# Substitutions in a minibinder for interleukin-12 receptor subunit beta-1

The target is a fibronectin type-III domain of human interleukin-12 receptor subunit beta-1.

Target sequence: TPHHVSVKNHSLDSVSVDWAPSLLSTCPGVLKEYVVRCRDEDSKQVSEHPVQPTETQVTLSGLRAGVAYTVQVRADTAWLRGVWSQPQRFSIEVQ

Starting binder sequence: SDEEFEEMVLKYLEFLARVKDPKKAKKKKEFLKSMEKLLERYKKAKEKGDEEMIRILRRIMKALMKDMREEFREEFREEFPDEEEEN

The predicted pose of the binder on its target:
Amino acid sequence: TPHHVSVKNHSLDSVSVDWAPSLLSTCPGVLKEYVVRCRDEDSKQVSEHPVQPTETQVTLSGLRAGVAYTVQVRADTAWLRGVWSQPQRFSIEVQ
Amino acid sequence: SDEEFEEMVLKYLEFLARVKDPKKAKKKKEFLKSMEKLLERYKKAKEKGDEEMIRILRRIMKALMKDMREEFREEFREEFPDEEEEN
Repeated sequence: TPHHVSVKNHSLDSVSVDWAPSLLSTCPGVLKEYVVRCRDEDSKQVSEHPVQPTETQVTLSGLRAGVAYTVQVRADTAWLRGVWSQPQRFSIEVQ
Repeated sequence: SDEEFEEMVLKYLEFLARVKDPKKAKKKKEFLKSMEKLLERYKKAKEKGDEEMIRILRRIMKALMKDMREEFREEFREEFPDEEEEN
């Protein structure tokens, strides 16, 4: 399970999400990918963003200012899905 | 349930990844290799819906995890203090 999930502003419609590397990345052939899930808390729509196992950051774009979002990260192995991280709530400040 | 079992396997893989003692590196690699072989078969059995093979593989993996707890007893108690040895 990824730890230290952090969200930082990136632009008027995007954020940068980063997390601590999974310990599974130290075991060759085990970590398949990360999945970042973002839920729009107004519409309840969910998007999932696969990320290469060598990356610990992704930029989420197309977001609306003033809307509450929740983001979680999962580290998937070659064989089993991982467990979602604790949810992180964020919003983009309305200018 | 399958989800509870799979989550436990993930915890054990993460635990093994944390083992950095060079004196235990050989045993760590042996456990990882054994678990990976079983997991590859488990994945294929799940894709085929082979419930009997799934049941057998779960039992074998549980036994392997028990062996791992005994081999790394001190490290395991530090990582999972809520889980006591079952007997």

Every structure and binding outcome here is a computer model's prediction about the interface, not a measurement.

## 1. What happens when the binder takes Glu14 to Gln, Ala17 to Thr and Arg18 to Phe?

These substitutions are expected to reduce affinity sharply. In the starting binder's first helix, Glu14 hydrogen-bonds to the backbone of target Thr1 and rests against target Leu24, while Ala17 and Arg18 lie against target Leu23. The altered binder cannot be placed on the target with confidence. Because the substitutions arrive together, none can be singled out, and the starting design remains the baseline.

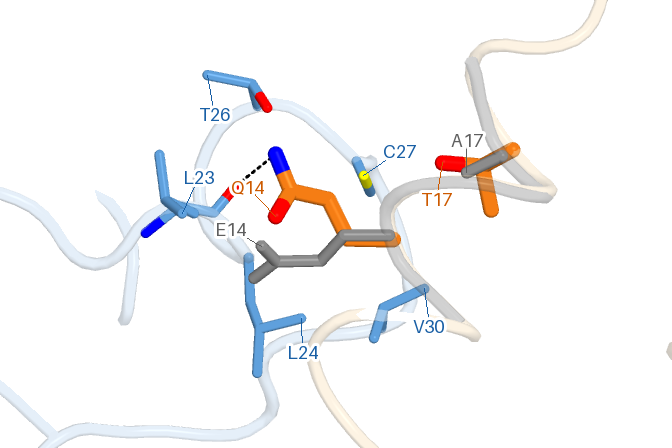
Glu14 to Gln and Ala17 to Thr, with the old binder laid onto the new pose, old side chains in gray, new ones in orange and target residues, including Leu23 and Leu24, in blue. These views use one predicted model apiece and draw its polar contacts as dashes; the text goes by what most predictions agree on, which may be fewer bonds.

## 2. How does the binder respond to Leu10 to Ile, Glu14 to His and Ala17 to Gln?

Predicted affinity falls far below the baseline. Binder Leu10 normally meets target Leu80 and Gly82, so this step alters contacts there as well as around target Leu23 and Leu24. Isoleucine branches closer to the backbone than leucine, histidine lacks glutamate's negative charge, and glutamine needs more room than alanine. Any of these could matter, but no reliable pose emerges to show which.

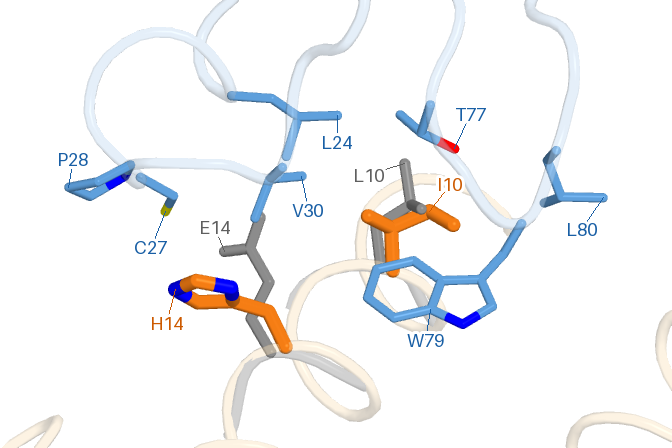
Leu10 to Ile and Glu14 to His, with the old binder overlaid on the new pose beside target Leu24, Trp79 and Leu80.

## 3. What comes of Lys29 to Ala, Lys48 to Arg and Glu79 to Met?

This set is expected to enhance affinity slightly, and it becomes the baseline. Binder positions 29 and 48 lie in the second helix and position 79 in the fourth. None holds a steady contact with the target before or after, so the contacts do not explain the gain.

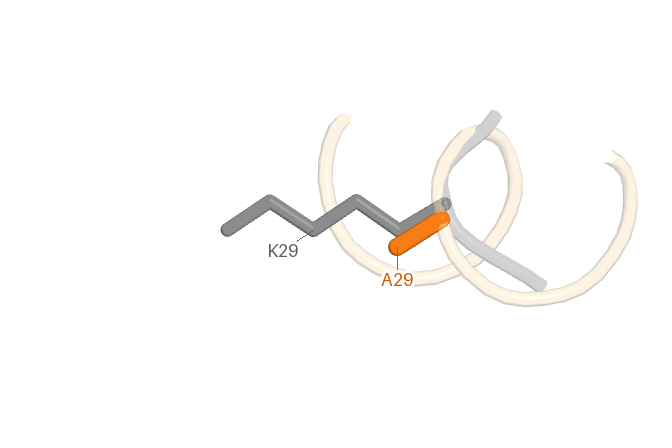
Lys29 to Ala on the binder, with no target residue close enough to draw.

## 4. What do Ala17 to Gly, Glu36 to Thr and Glu40 to Phe do?

A slight reduction in affinity is expected, and the baseline stands. Binder Gly17 trades alanine's packing against target Leu23 for a backbone hydrogen bond to target Thr26, while binder Glu14 picks up contact with Leu23.

In the binder's second helix, Thr36 still leans on target Trp79. Binder Phe40, however, only grazes that ring and cannot make the hydrogen bond that Glu40 provides. This loss may contribute, though the step does not isolate it.

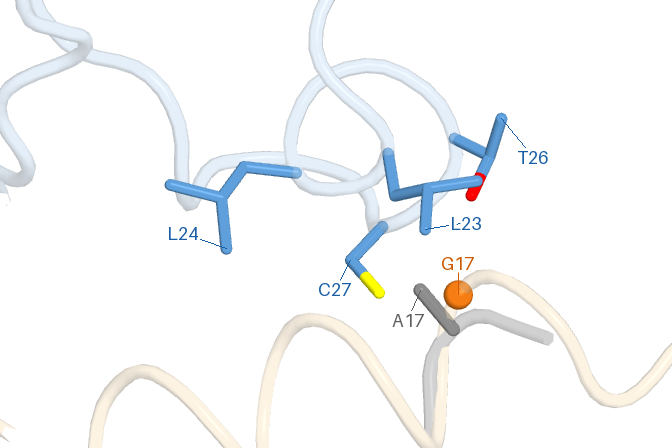
Ala17 to Gly beside target Leu23, Leu24, Thr26 and Cys27.

## 5. Where do Glu7 to Arg, Glu85 to Asp and Glu86 to Ser lead?

Affinity is expected to stay about the same, so they are not kept. Binder Arg7 sits against target Val83 as Glu7 does, which suggests that this contact relies more on the side chain's carbon stem than on its charge. The two loop positions have no lasting target contact, and a new contact between binder Leu32 and target Val30 brings no evident benefit.

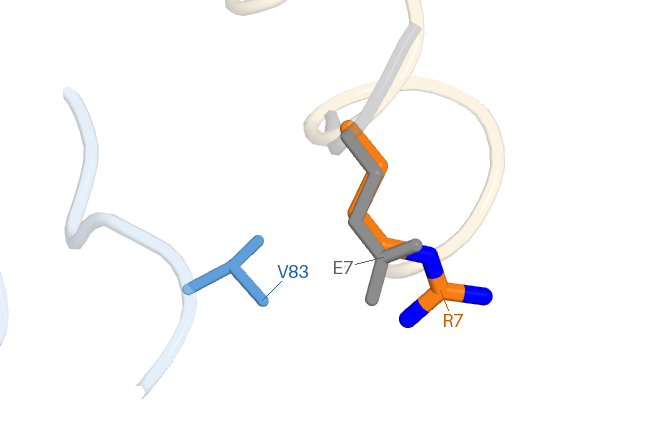
Glu7 to Arg next to target Val83.

## 6. What is the effect of Asp82 to Gly?

Predicted affinity is essentially unchanged, and the baseline keeps Asp82. Glycine removes a charge and allows more backbone freedom, but neither residue in this binder loop engages the target steadily, which probably explains the indifference.

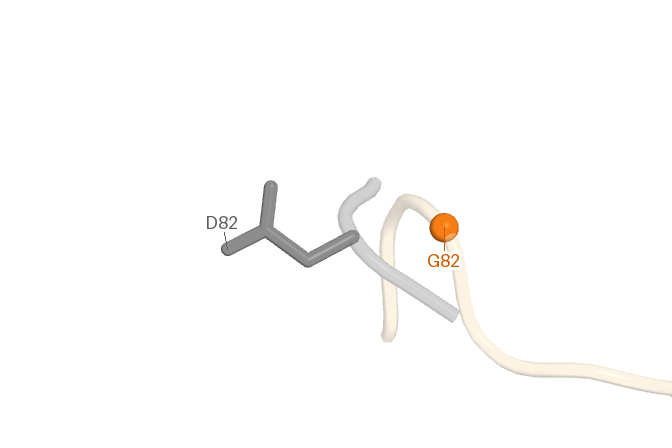
Asp82 to Gly on the binder, with no target residue near enough to show.

## 7. How do Glu6 to Phe, Glu36 to Arg and Glu40 to Gly fare?

Together they are expected to reduce affinity greatly and are dropped. In the baseline, binder Glu6 touches target Leu80, binder Glu36 lies against target Trp79, and binder Glu40 hydrogen-bonds to that tryptophan. The variant has no trustworthy bound arrangement. Reshaping several neighbors of this hydrophobic pair while removing three negative charges may be more than the site tolerates.

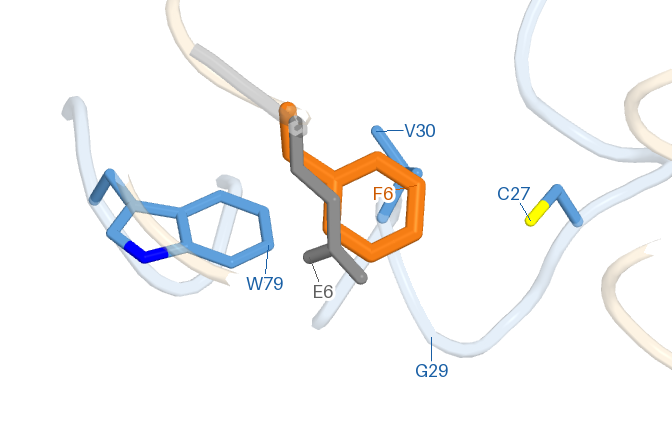
Glu6 to Phe, with the old binder superimposed on the new pose near target Cys27, Val30 and Trp79.

## 8. What does Glu40 to Leu do by itself?

It is expected to reduce affinity a little, so Glu40 stays. A hydrophobic side chain might seem a natural partner for target Trp79, yet binder Leu40 hardly reaches it. Glutamate can accept a hydrogen bond from the tryptophan's ring NH, which leucine cannot. Together with the phenylalanine in step 4, this points to a modest contribution from that bond.

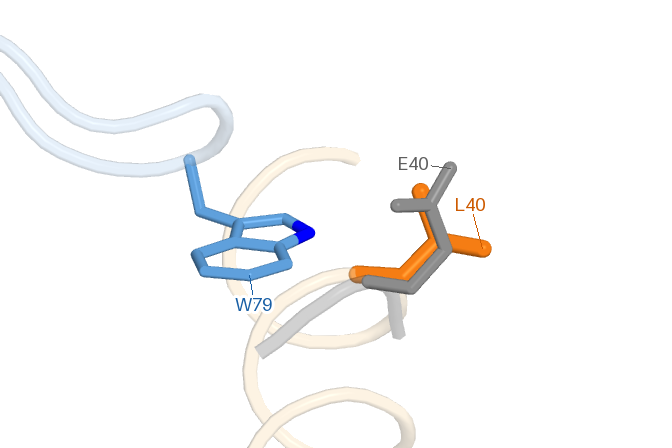
Glu40 to Leu alongside target Trp79.

## 9. What follows from Glu7 to Tyr, Glu14 to Val and Ala17 to Asp?

A large loss of affinity is predicted, and the baseline is unchanged. The original binder residues meet target Val83, Thr1, Leu24 and Leu23, whereas the variant's placement is too uncertain to assign contacts. Valine's side chain cannot reproduce the hydrogen bond to target Thr1, and aspartate would put a charge beside target Leu23. Both are plausible causes, though neither is separated from the tyrosine.

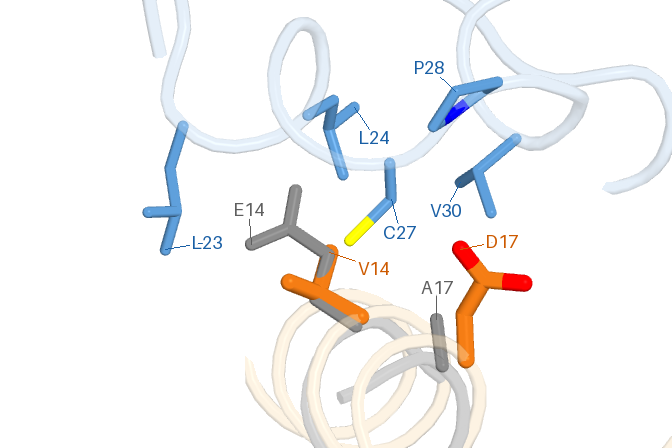
Glu14 to Val and Ala17 to Asp, with the old binder laid over the new pose near target Leu23, Leu24 and Cys27.

## 10. What happens with Leu39 to Gly?

This substitution is expected to reduce affinity and is not adopted. Binder Leu39, in the second helix, nestles against both Trp79 and Leu80 of the target, while glycine only brushes Trp79.

The effects spread. Binder Val9, Tyr42 and Met61 gain contact with target Trp79, but binder Glu7, Leu10 and Glu36 lose touch with target Val83, Leu80 and Trp79, respectively. The leucine seems to supply hydrophobic bulk that its neighbors cannot fully replace.

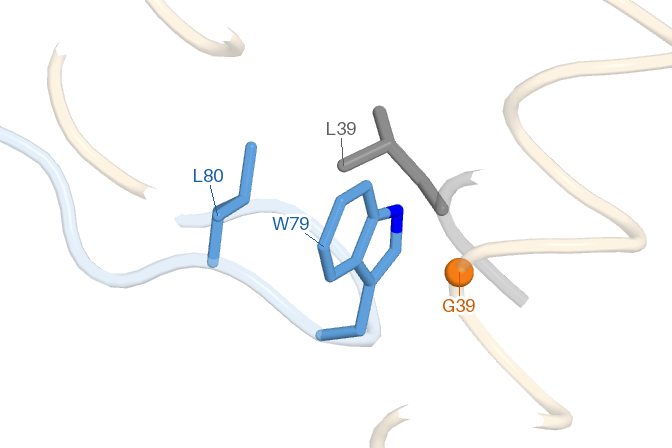
Leu39 to Gly facing target Trp79 and Leu80.

## 11. How does Ala17 to Ile play out?

Expected affinity drops steeply, so the baseline retains alanine. Binder Ala17 touches target Leu23, and isoleucine extends that contact to target Leu24 and Cys27. Binder Glu85 and Asn87 also gain backbone hydrogen bonds with target His3, but binder Leu32 loses its contact with target Cys27.

The larger, branched side chain may disturb the close fit between the proteins. Added contacts evidently do not guarantee a better design.

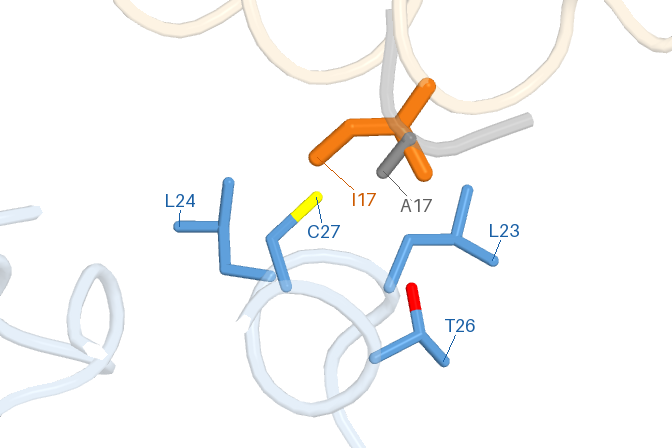
Ala17 to Ile among target Leu23, Leu24, Thr26 and Cys27.

## 12. What about Ala17 to Asn?

Asparagine is also expected to reduce affinity severely and is set aside. Where binder Ala17 fits against target Leu23, there is now no dependable pose. A polar replacement and a hydrophobic one both fare badly on their own, so size is the likeliest shared problem. The much milder result with glycine in step 4 fits that reading.

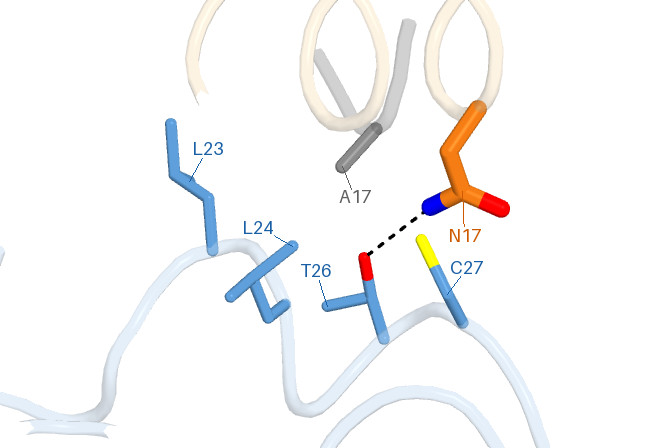
Ala17 to Asn with target Leu23, Leu24, Thr26 and Cys27.

## 13. What results from Ile60 to Lys, Lys62 to Arg and Glu85 to Asp?

The combination is expected to enhance affinity, and all three join the baseline. Binder positions 60 and 62 are in the third helix and position 85 is in a loop, none with a persistent target contact in either version. The contacts therefore offer no explanation, and no single substitution can take the credit.

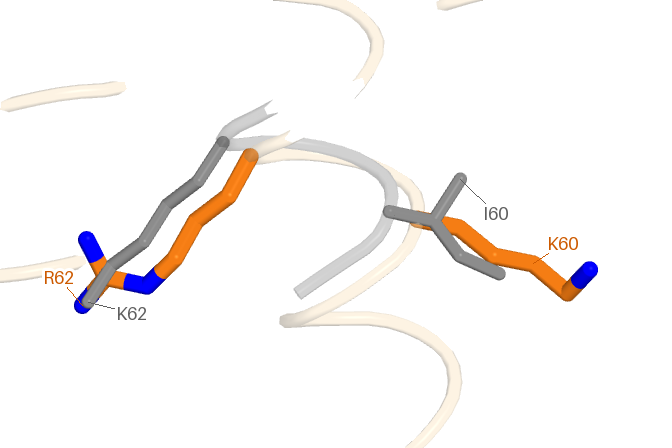
Ile60 to Lys and Lys62 to Arg, with no target residue within drawing distance.

## 14. How does the binder respond to Arg18 to Ser?

Enhanced affinity is expected, and Ser18 is carried forward. Binder Arg18 lies against target Leu23, while serine scarcely touches it. Because this substitution comes alone, the gain belongs to it. Perhaps holding a long, charged side chain beside a hydrophobic leucine costs more than the contact returns, although the contacts alone do not establish this.

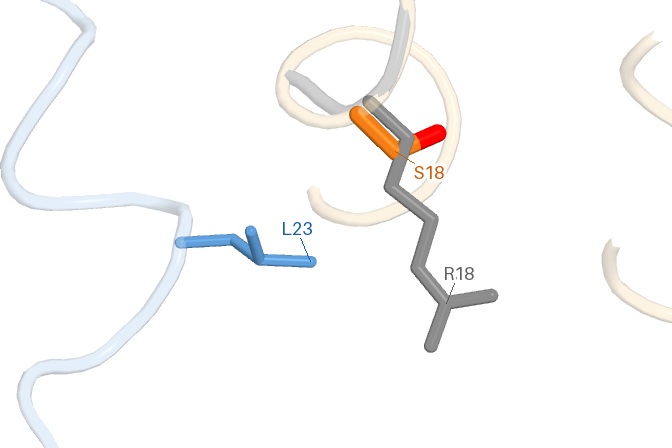
Arg18 to Ser near target Leu23.

## 15. What comes of Glu6 to Ser, Ala17 to Trp and Glu36 to Leu?

They are expected to reduce affinity by a wide margin, and none is kept. The baseline residues touch target Leu80, Leu23 and Trp79, respectively, but the variant finds no convincing position on the target. Tryptophan at binder position 17 is the leading suspect, given the results with isoleucine and asparagine, though the other substitutions may add to the loss.

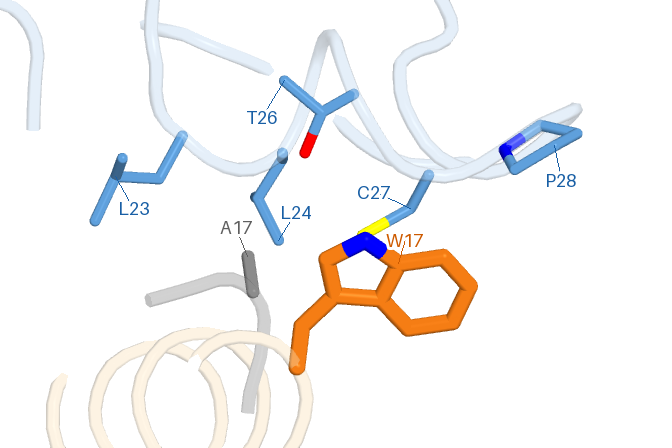
Ala17 to Trp with target residues including Leu23, Leu24 and Cys27.

## 16. Where do Leu13 to Ile, Ala17 to Tyr and Glu36 to Ser lead?

The prediction is for much lower affinity, so the baseline holds. Binder Leu13 only skims target Leu24, while binder Ala17 and Glu36 meet target Leu23 and Trp79. After the substitutions, the bound geometry is uncertain. A bulky ring at position 17 again fits the idea of crowding, without proving it.

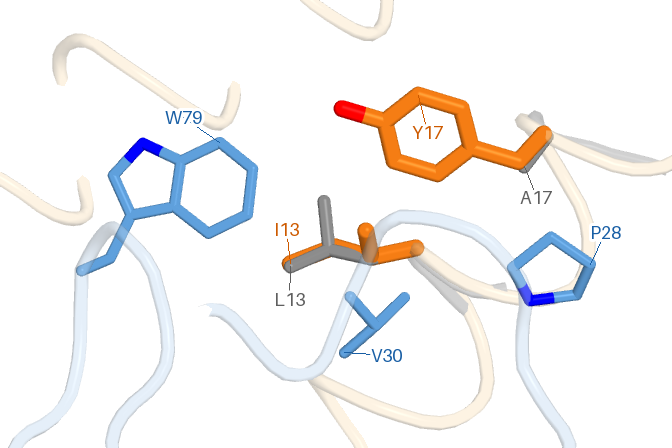
Ala17 to Tyr and Leu13 to Ile, with the old binder overlaid on the new pose near target Pro28, Val30 and Trp79.

## 17. What do Glu14 to Asn, Leu32 to Val and Lys43 to Trp do?

This step is expected to reduce affinity heavily and is discarded. In the baseline, binder Glu14 and Lys43 hydrogen-bond to the backbones of target Thr1 and Ala78. Lys43 also flanks target Trp79, and binder Leu32 covers target Cys27.

No pose for the variant is reliable. Asparagine and valine may be too short to reach their partners, and tryptophan is a poor mimic of lysine's flexible, charged arm, but their separate effects are unknown.

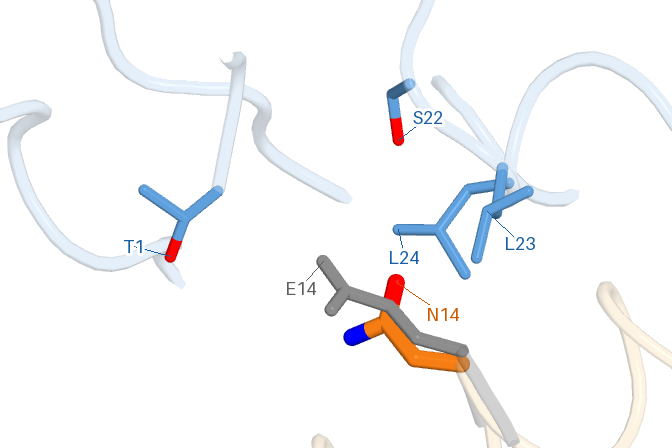
Glu14 to Asn beside target Thr1, Ser22, Leu23 and Leu24.

## The resulting design and what this target wants

The best design is the baseline from step 14, whose predicted affinity is far better than that of the start. It carries Arg18 to Ser, Lys29 to Ala, Lys48 to Arg, Ile60 to Lys, Lys62 to Arg, Glu79 to Met and Glu85 to Asp, and its interface is modelled with confidence.

Final binder sequence: SDEEFEEMVLKYLEFLASVKDPKKAKKKAEFLKSMEKLLERYKKAKERGDEEMIRILRRKMRALMKDMREEFREEFREMFPDEEDEN

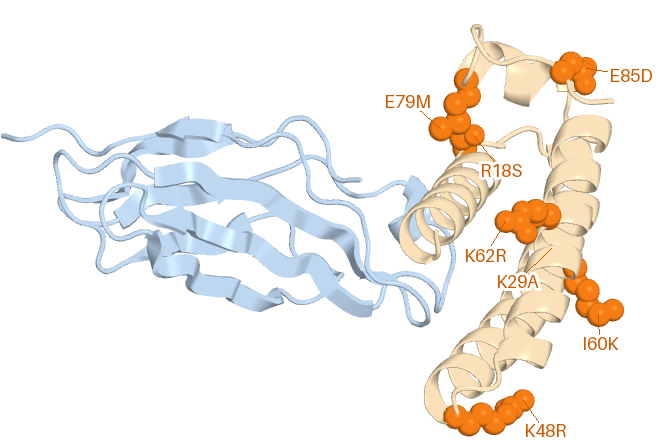
The whole final complex, with the target in pale blue, the binder in pale orange and side chains that differ from the start as orange spheres.

The predictions favor a binder whose first two helices cover two largely hydrophobic patches. Around target Trp79 and Leu80, binder Val9, Leu10, Leu39 and Tyr42 provide nonpolar packing, with the need for bulk shown directly only at Leu39. Binder Glu6 and Glu36 add contacts, Glu40 offers Trp79 a hydrogen-bond acceptor, and Lys43 donates a hydrogen bond to the backbone of target Ala78. Nearby, target Val83 appears to accept a long side chain of either charge at binder position 7.

Around target Leu23, Leu24 and Cys27, the predictions favor a small alanine at binder position 17 and serine over arginine at 18. They also support keeping binder Leu32 against Cys27 and binder Glu14 bonded to target Thr1, although these are only ever replaced alongside other residues.

The changes to avoid, on these predictions, are enlarging binder Ala17, stripping the side chain from Leu39 and, less seriously, making Glu40 hydrophobic. Every step that replaces several interface residues at once lowers expected affinity, while the gains come from trimming binder position 18 and from groups of substitutions outside the contact surface.